Shaping a minibinder against a thioesterase-like protein

The starting design is a 93-residue minibinder that lays a strand and a helix against a fluoroacetyl-CoA-specific thioesterase-like domain-containing protein from Bacillota. Everything said here about structure and binding comes from computed predictions, with nothing measured.

Target sequence: MATATMLDVGQFVTPGMSEIVQKTVEKKHTGYSYGGGAMEDLLATPAYVDLMMRAAIQTVDPKLPKGYITVGRSMEFTHEAPTGTGMSVSIQAKVTEVKGNRIMFEIIASDELGEIGNGRHERVVVFRDEWAKKVQERLKPVQRIDIK

Starting binder: DDDDFDDGYEELFSLETDDFELVVYINPETGKFRFRLTWDFDGLDFDSASKAFNRFLADAIDDIAFGEKDLSVDEKRDLFEDYYDEYKDDFDN

A model of the two together, with the target as the first chain:
């Protein structure tokens, strides 16, 4: 396993790498699940952003050495058309730049009627064990007070 | 990097919590929106610890961006502010 302190991400991830995630919109992706009133049957923006992140993860995380993952840092996006339950969403993420442990993506989202939005996304390569420690440190007060 | 949002877009609304920042941009000529989300805690803060924020995104964006109404820029800003006021007390876990 590569050491936790120095991974040359550019050996594993290069500009132009791309994957597509296709997902049928289900009730769990809609305003019904997120509490949106009149928009109960439409793909909710938080679920849409999650799908964009999943496409980026699928593009790069399988290529990284064991023990390494990416975590999100930022998402710049548009969401310009509604997509209904039962429709298919297709999201393509493409690596545009690698700077140290940072990976930049361009993302294009479409449904059966055309493009519904786009995004620029930044992810950071981290070592899973180190990341898990950070998460645990953040959660300590909640775990000690509210055990659920 | 920020230059990608300079093609006629201007800031409409922003909010910042301990964990993240949201900036909403609008093109006043087209009425189209762009959004920027930034996390302070790398990755997953967007998940369960941000349920109120996810509800805010779903409600505000659906109502303002996909709503059938032709609202002015000022009215759209007022709606984002109203939604923020409704949910802001719940943003910080």
């Amino acid at each position: 396993m590569a050491t936790a302190t120095m991974l040359d991400v550019g050996q594993f991830v290069t500009p132009g790498m791309s994957e597509i995630v296709q997902k049928t919109v289900e009730k769990k992706h809609t305003g019904y699940s997120y509490g949106g009133g009149a928009m109960e049957d439409l793909l909710a923006t938080p679920a849409y952003v999650d799908l964009m992140m999943r496409a980026a993860i699928q593009t790069v995380d399988p290529k990284l050495p064991k023990g390494y993952i990416t975590v999100g840092r930022s998402m710049e996006f548009t969401h310009e058309a509604p997509t209904g339950t039962g429709m298919s969403v297709s999201i393509q993420a493409k690596v545009t730049e690698v700077k140290g442990n940072r990976i930049m993506f361009e993302i294009i989202a479409s449904d059966e009627l055309g493009e519904i939005g786009n995004g620029r996304h930044e992810r950071v390569v981290v070592f899973r064990d180190e990341w898990a420690k950070k998460v645990q440190e953040r959660l300590k007060p909640v775990q000690r007070i509210d055990i659920k | 990097d920020d230059d990608d949002f300079d093609d006629g877009y201007e800031e409409l609304f922003s909010l910042e919590t301990d964990d993240f920042e949201l900036v909403v941009y609008i093109n006043p000529e087209t009425g189209k929106f762009r959004f920027r989300l930034t996390w302070d805690f790398d990755g997953l803060d967007f998940d369960s610890a941000s349920k109120a924020f996810n509800r805010f995104l779903a409600d505000a964006i659906d109502d303002i961006a996909f709503g059938e109404k032709d609202l002015s820029v000022d009215e759209k800003r007022d709606l984002f502010e109203d939604y923020y006021d409704e949910y802001k007390d719940d943003f910080d876990n």

The binder's third strand pairs with a target strand, F35, L37 and W39 making backbone hydrogen bonds to target F77, M75 and R73 respectively. In the following loop, binder F41 rests against target W131, K134, V135 and R138, and binder F46 against target P46, V49 and M53. The binder's first helix crosses target Y34, T45 and P46, and its F66 lies along target H79 to P82. Each step edits the current lead, initially this design.

Step 1 is D1Q/F35N/R55F, by the model's reckoning a much weaker binder than the current lead. Binder N35 keeps the strand pairing but offers target F77 a small polar group in place of a ring. Helix residue 55 gives up its hydrogen bond to the target's G35 backbone and leans on target Y34 instead. Either change could be costly, while position 1 makes no lasting contact.

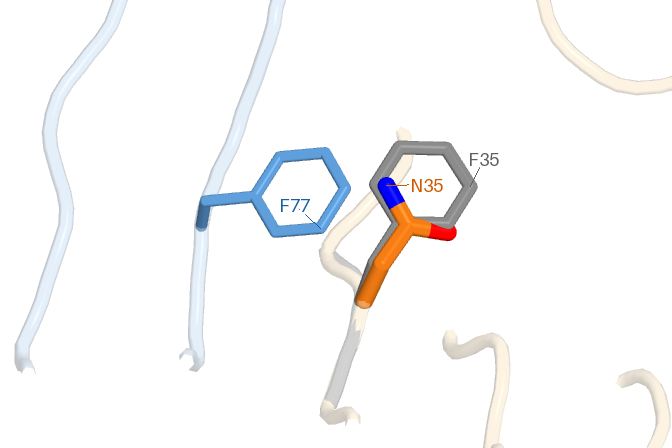
F35N beside target F77, with the old side chain gray, the new one orange and target residues blue. Here and below, any dashes link polar atoms that lie close in one sampled model; some don't hold up in repeat predictions, and the text doesn't count them.

Step 2, G43D/I64V/A65E, pushes predicted binding upward. In the binder's loop, glycine offered only a backbone bond to target G72, whereas D43 bonds to that backbone, touches target V71 and forms a salt bridge with target R123. On the helix, V64 stays clear of the target and E65 grazes its H79. The new charge pair is a plausible cause, though not isolated, and all three edits carry forward.

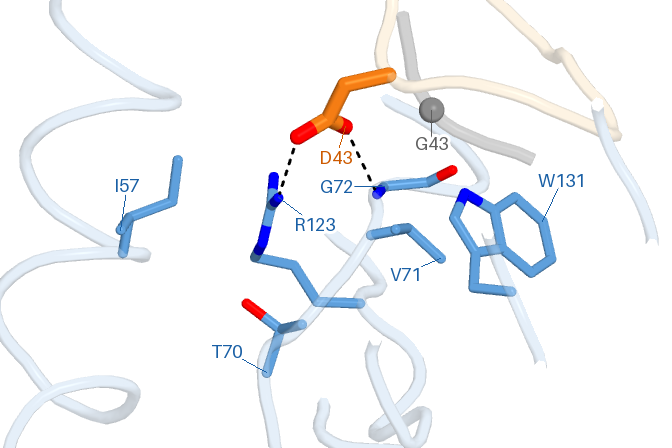
G43D near target V71, G72 and R123.

Step 3, F41V/F46A/F66Q, sharply reduces modelled binding. Binder residue 41 leaves target R138 for R73, A46 no longer reaches target P46 and V49, and Q66 retains only H79 of the target's H79 to P82 stretch. The pose shifts and binder D43 loses its partners. Removing three rings probably sacrifices too much buried nonpolar surface.

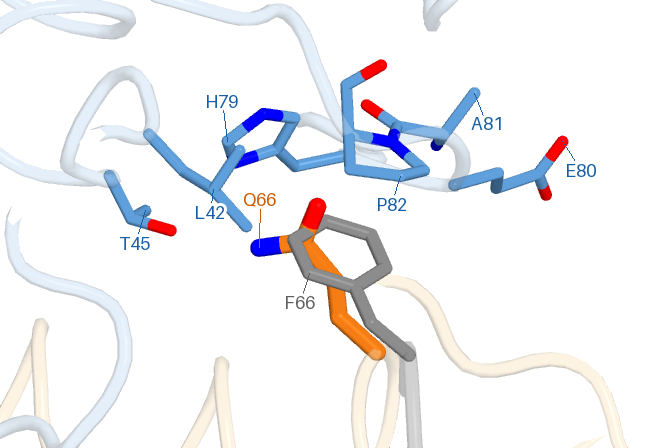
F66Q with target H79, E80, A81 and P82.

In step 4, engineered into the current lead, T38N/F41R/I61N is predicted to loosen binding greatly. Binder R41 puts a positive charge near target R138, where a ring used to rest, and likely repels it. On the helix, N61 trades nonpolar contact with target T45 for a hydrogen bond. Strand residue N38 settles against target S74, but binder W39 loses target M53 and M75.

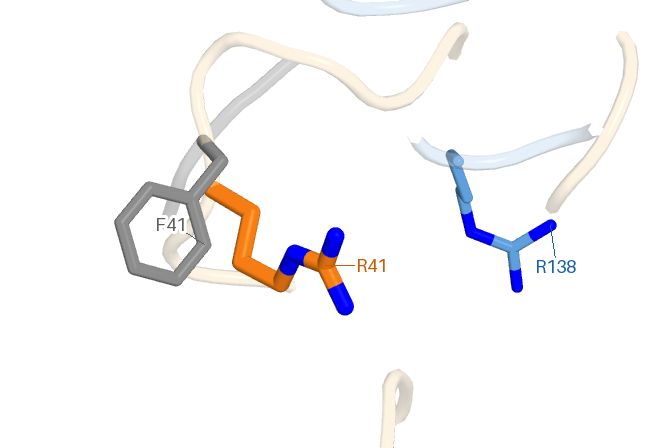
F41R near target R138, with the old binder laid onto the new pose.

Step 5, R36A/D59F, produces far looser computed binding than the current lead. Alanine on the binder's strand gives up the salt bridge to target E76. Helix residue D59 had hydrogen-bonded to the backbone of target G36 and G37, and phenylalanine can only lie against that glycine loop. Both edits remove polar pairings, which may explain the drop.

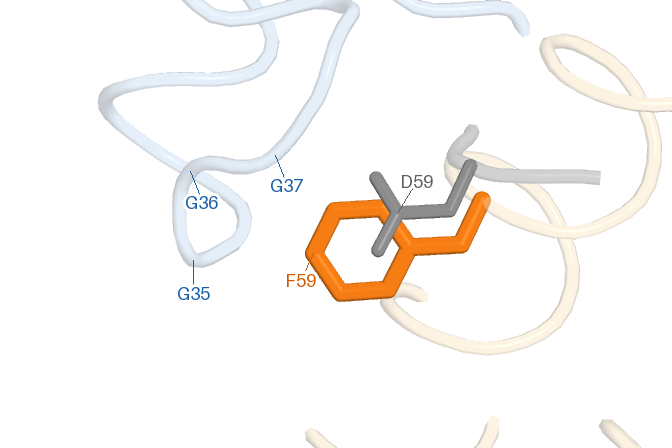
D59F beside target G35, G36 and G37.

Step 6 is F41L/L57F/E65R, which the model rates a much weaker binder than the current lead. Binder L41 moves from target R138 to V71, V124 and W131. On the helix, F57 additionally reaches target F77, and R65 hydrogen-bonds to target T45 and H79. Yet the pose shifts and binder D43 loses its contacts, so the additions may come at the expense of the overall fit.

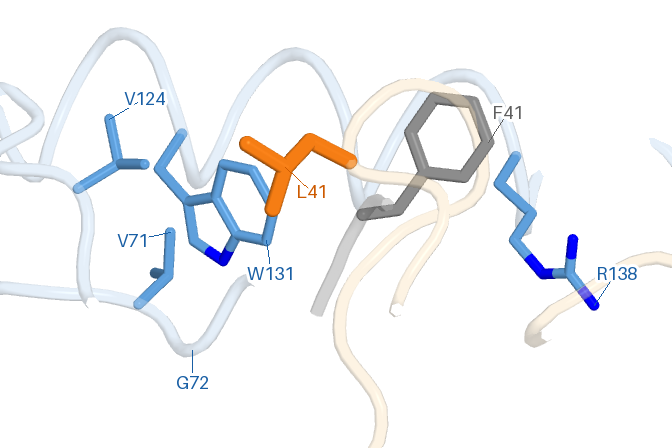
F41L among target V71, V124, W131 and R138.

Step 7, D18N/N54R/D59P, drives predicted binding steeply downward. Binder R54 gains a bond to the target's Y34 backbone but leaves target P46. P59 cannot make aspartate's bonds to the target's glycine loop, and proline tends to distort a helix, which could account for the shifted pose. Position 18 stays off the interface.

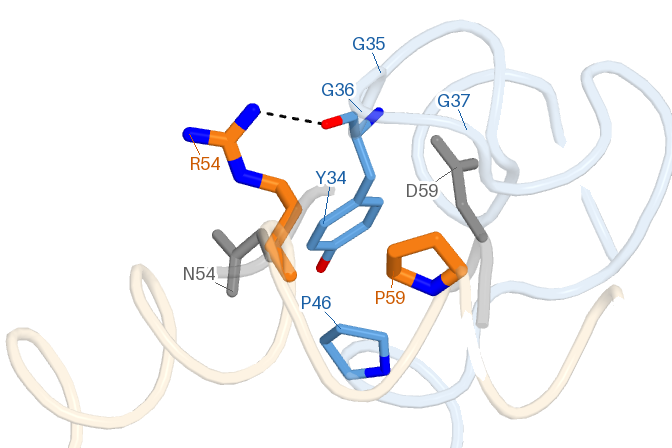
N54R and D59P near target Y34, G36, G37 and P46.

Step 8, D4Q/I61L, reduces computed binding. The binder's loop residue 4 loses a glancing contact with target R120, while helix residue L61 keeps target T45 and adds H79. The lost charge or altered branching might matter, but the contacts give no clear explanation.

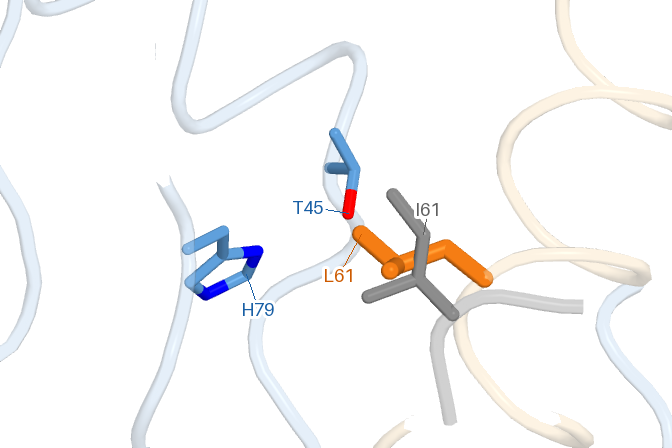
I61L beside target T45 and H79.

In step 9, introducing F35Y/F41Y into the current lead tightens modelled binding. Each edit adds a hydroxyl to a ring and keeps the same partner, target F77 for binder Y35 and target R138 for binder Y41. Binder D43 even loses its contacts, salt bridge included, so that bridge appears dispensable. The contacts do not account for the gain, and both tyrosines carry forward.

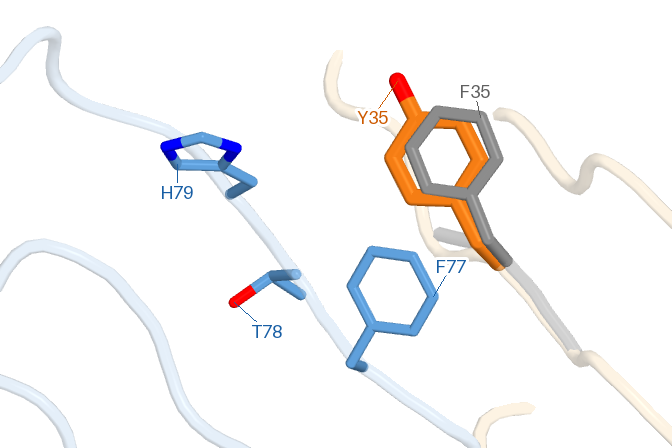
F35Y beside target F77, T78 and H79.

Step 10, K32Y/Y35H/L37V, yields much looser predicted binding than the current lead. All three sit on the binder's pairing strand. Y32 meets target E80 more fully and H35 still touches target F77, but the shorter V37 loses target V49 and F77, and binder W39 slips off target M53. The backbone bonds at 35 and 37 survive, suggesting that pairing needs side-chain support.

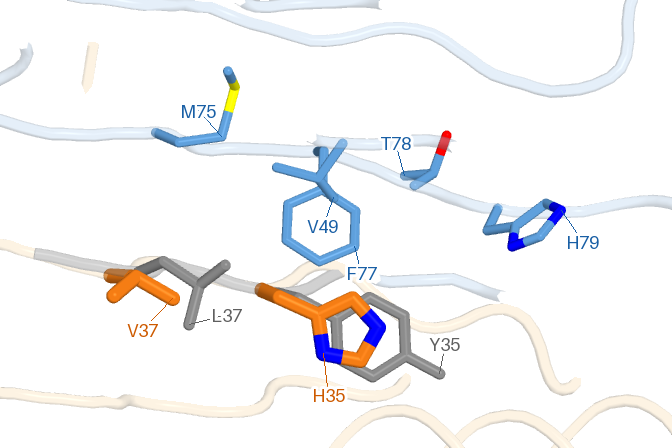
Y35H and L37V near target V49, M75 and F77.

Step 11 is F33K/Y35F, by the model's estimate a far weaker binder than the current lead. No reliable placement on the target emerges, so new contacts cannot be read. Earlier leads carried F35, which casts suspicion on K33. The binder's F33 only brushed target T78 and E80, so it may mainly support the binder's own fold.

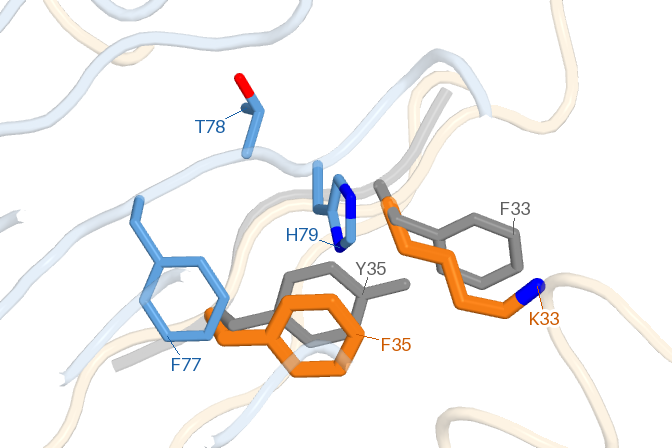
Y35F and F33K with target F77, T78 and H79.

Step 12, V24I/Y41F/N54D, nudges nothing obvious in the sequence's bulk yet pushes predicted binding downward. Binder F41 still rests on target R138, D54 still lies against target Y34 and P46, and position 24 is away from the interface. Contacts alone leave this unexplained, though a charge against those two rings could be unfavorable.

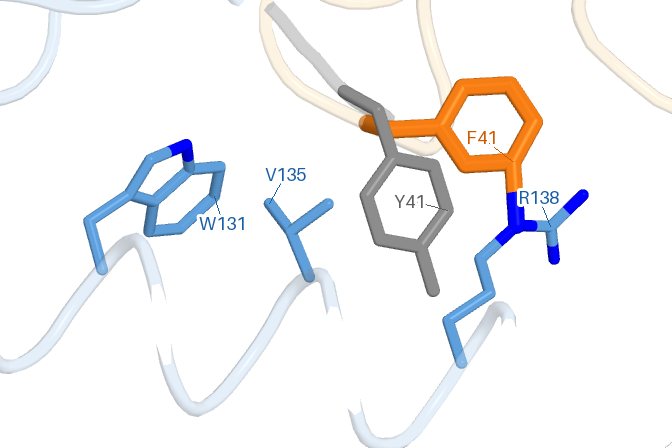
Y41F near target W131, V135 and R138.

Step 13, D42N/F66A, greatly reduces expected binding. Binder A66 abandons target H79 to P82 and merely skims target M39. Loop residue N42 moves closer to target W131, and binder D43 regains its bridge to target R123, without rescuing the design. Loss of the ring at 66 is the likelier cause, echoing step 3.

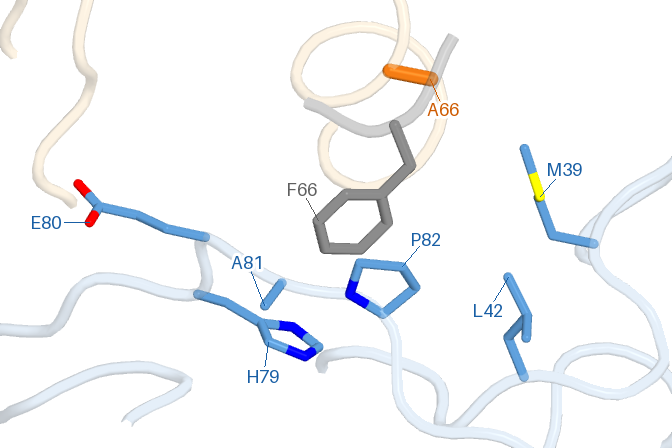
F66A with target M39, H79, E80, A81 and P82.

In step 14, built into the current lead, I26V/Y41N/N54L is predicted to tighten binding. Binder L54 keeps asparagine's partners, target Y34 and P46, and a nonpolar side chain plausibly suits those rings better. Along the same helix, A58 reaches target Y34 and D62 bonds to the target's T45 backbone. Binder N41 leaves target R138 and just brushes R73, so a ring there is not required. V26 makes no steady contact, and all three edits carry forward.

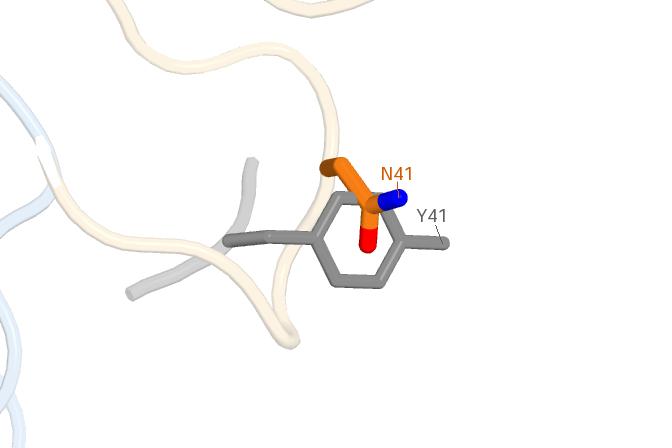
Y41N, with the old binder laid onto the new pose and no target residue close enough to draw.

Step 15, Y35F/R55Y/F66Y, gives far looser modelled binding than the current lead. Binder F35 keeps its contacts with target F77. Y55 loses the bond to the target's Y34 backbone and contact with its G35 and G36. Y66 bonds to the backbone of target H79 and A81 but no longer nestles against L42, H79 and E80. Binder F46 and L57 also leave target P46, so the helix may seat less well.

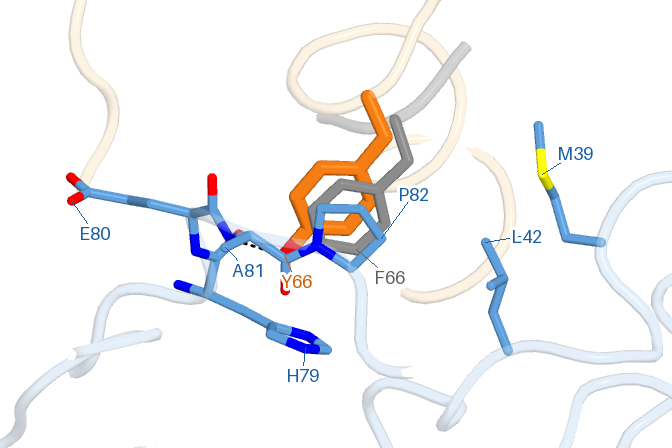
F66Y near target L42, H79, A81 and P82.

Step 16 is F33L/L71A/D78A, by the model's reckoning about as good a binder as the current lead, which stays in place. Binder L33 skims target T78 and E80 as phenylalanine did, and binder positions 71 and 78 are off the interface. A few helix contacts lapse at no evident cost. Set beside step 11, this suggests that position 33 needs nonpolar character more than a ring.

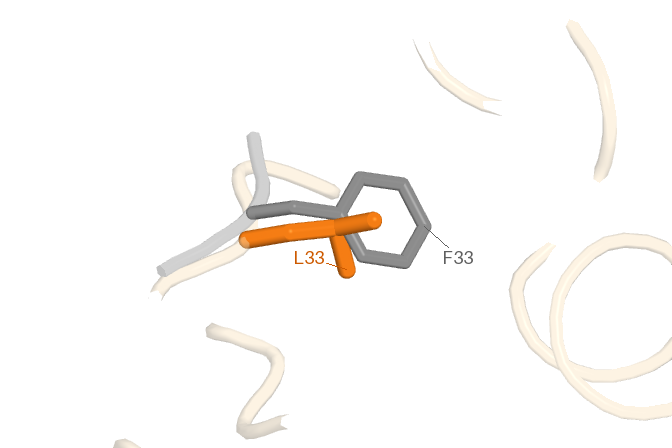
F33L, with no target residue close enough to draw.

Step 17, K32R/L37F/R55K, sends predicted binding downward. On the binder's strand, R32 gains a salt bridge to target E80, while F37 keeps only the backbone bond to target M75 that leucine made. K55 still touches target G35 and G36 but loses the bond to the Y34 backbone. As in steps 1 and 15, replacing this arginine removes a hydrogen bond, a possible shared cause.

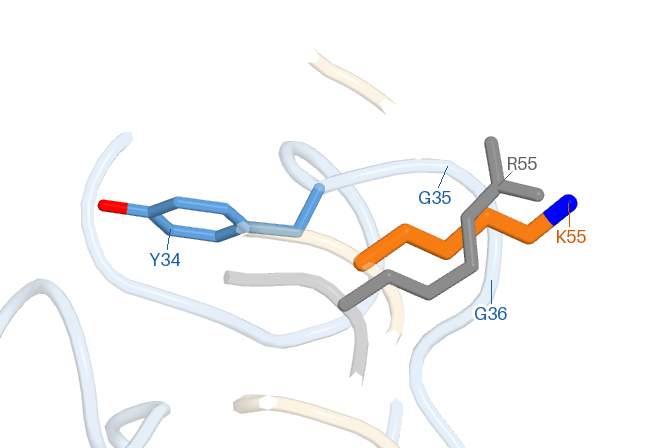
R55K beside target Y34, G35 and G36.

The best design overall comes from step 14 and differs from the start by I26V/F35Y/F41N/G43D/N54L/I64V/A65E. It is predicted to bind far better than the start, with a confidently modelled interface.

Final binder: DDDDFDDGYEELFSLETDDFELVVYVNPETGKFRYRLTWDNDDLDFDSASKAFLRFLADAIDDVEFGEKDLSVDEKRDLFEDYYDEYKDDFDN

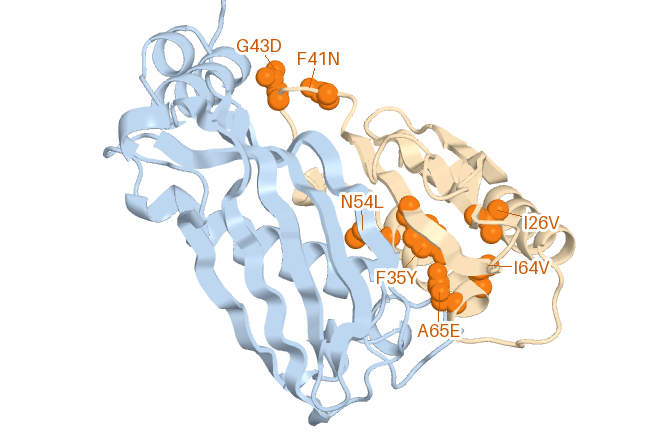
The final complex, with the target pale blue, the binder pale orange and side chains that differ from the start as orange spheres.

The predictions favor a binder strand paired with target R73 to F77, with tyrosine at 35 against target F77, arginine at 36 beside target E76, leucine at 37, and tryptophan at 39 reaching target M53. They favor nonpolar cover for the target's Y34, T45 and P46 from binder F46, L54, L57 and I61, and phenylalanine at 66 along target H79 to P82. The target's Y34 to G37 stretch appears to want polar partners such as binder R55 and D59. Acidic loop residues suit target R73 and R123, which binder D42 and D45 engage in the final model.

Because edits came in groups, these preferences remain inferences. The predictions argue against shrinking the rings at binder 46 and 66, placing positive charge at 33 or at 41 near target R138, replacing R55, or putting proline in the helix. They also caution against accepting a new hydrogen bond or salt bridge at the price of the existing fit.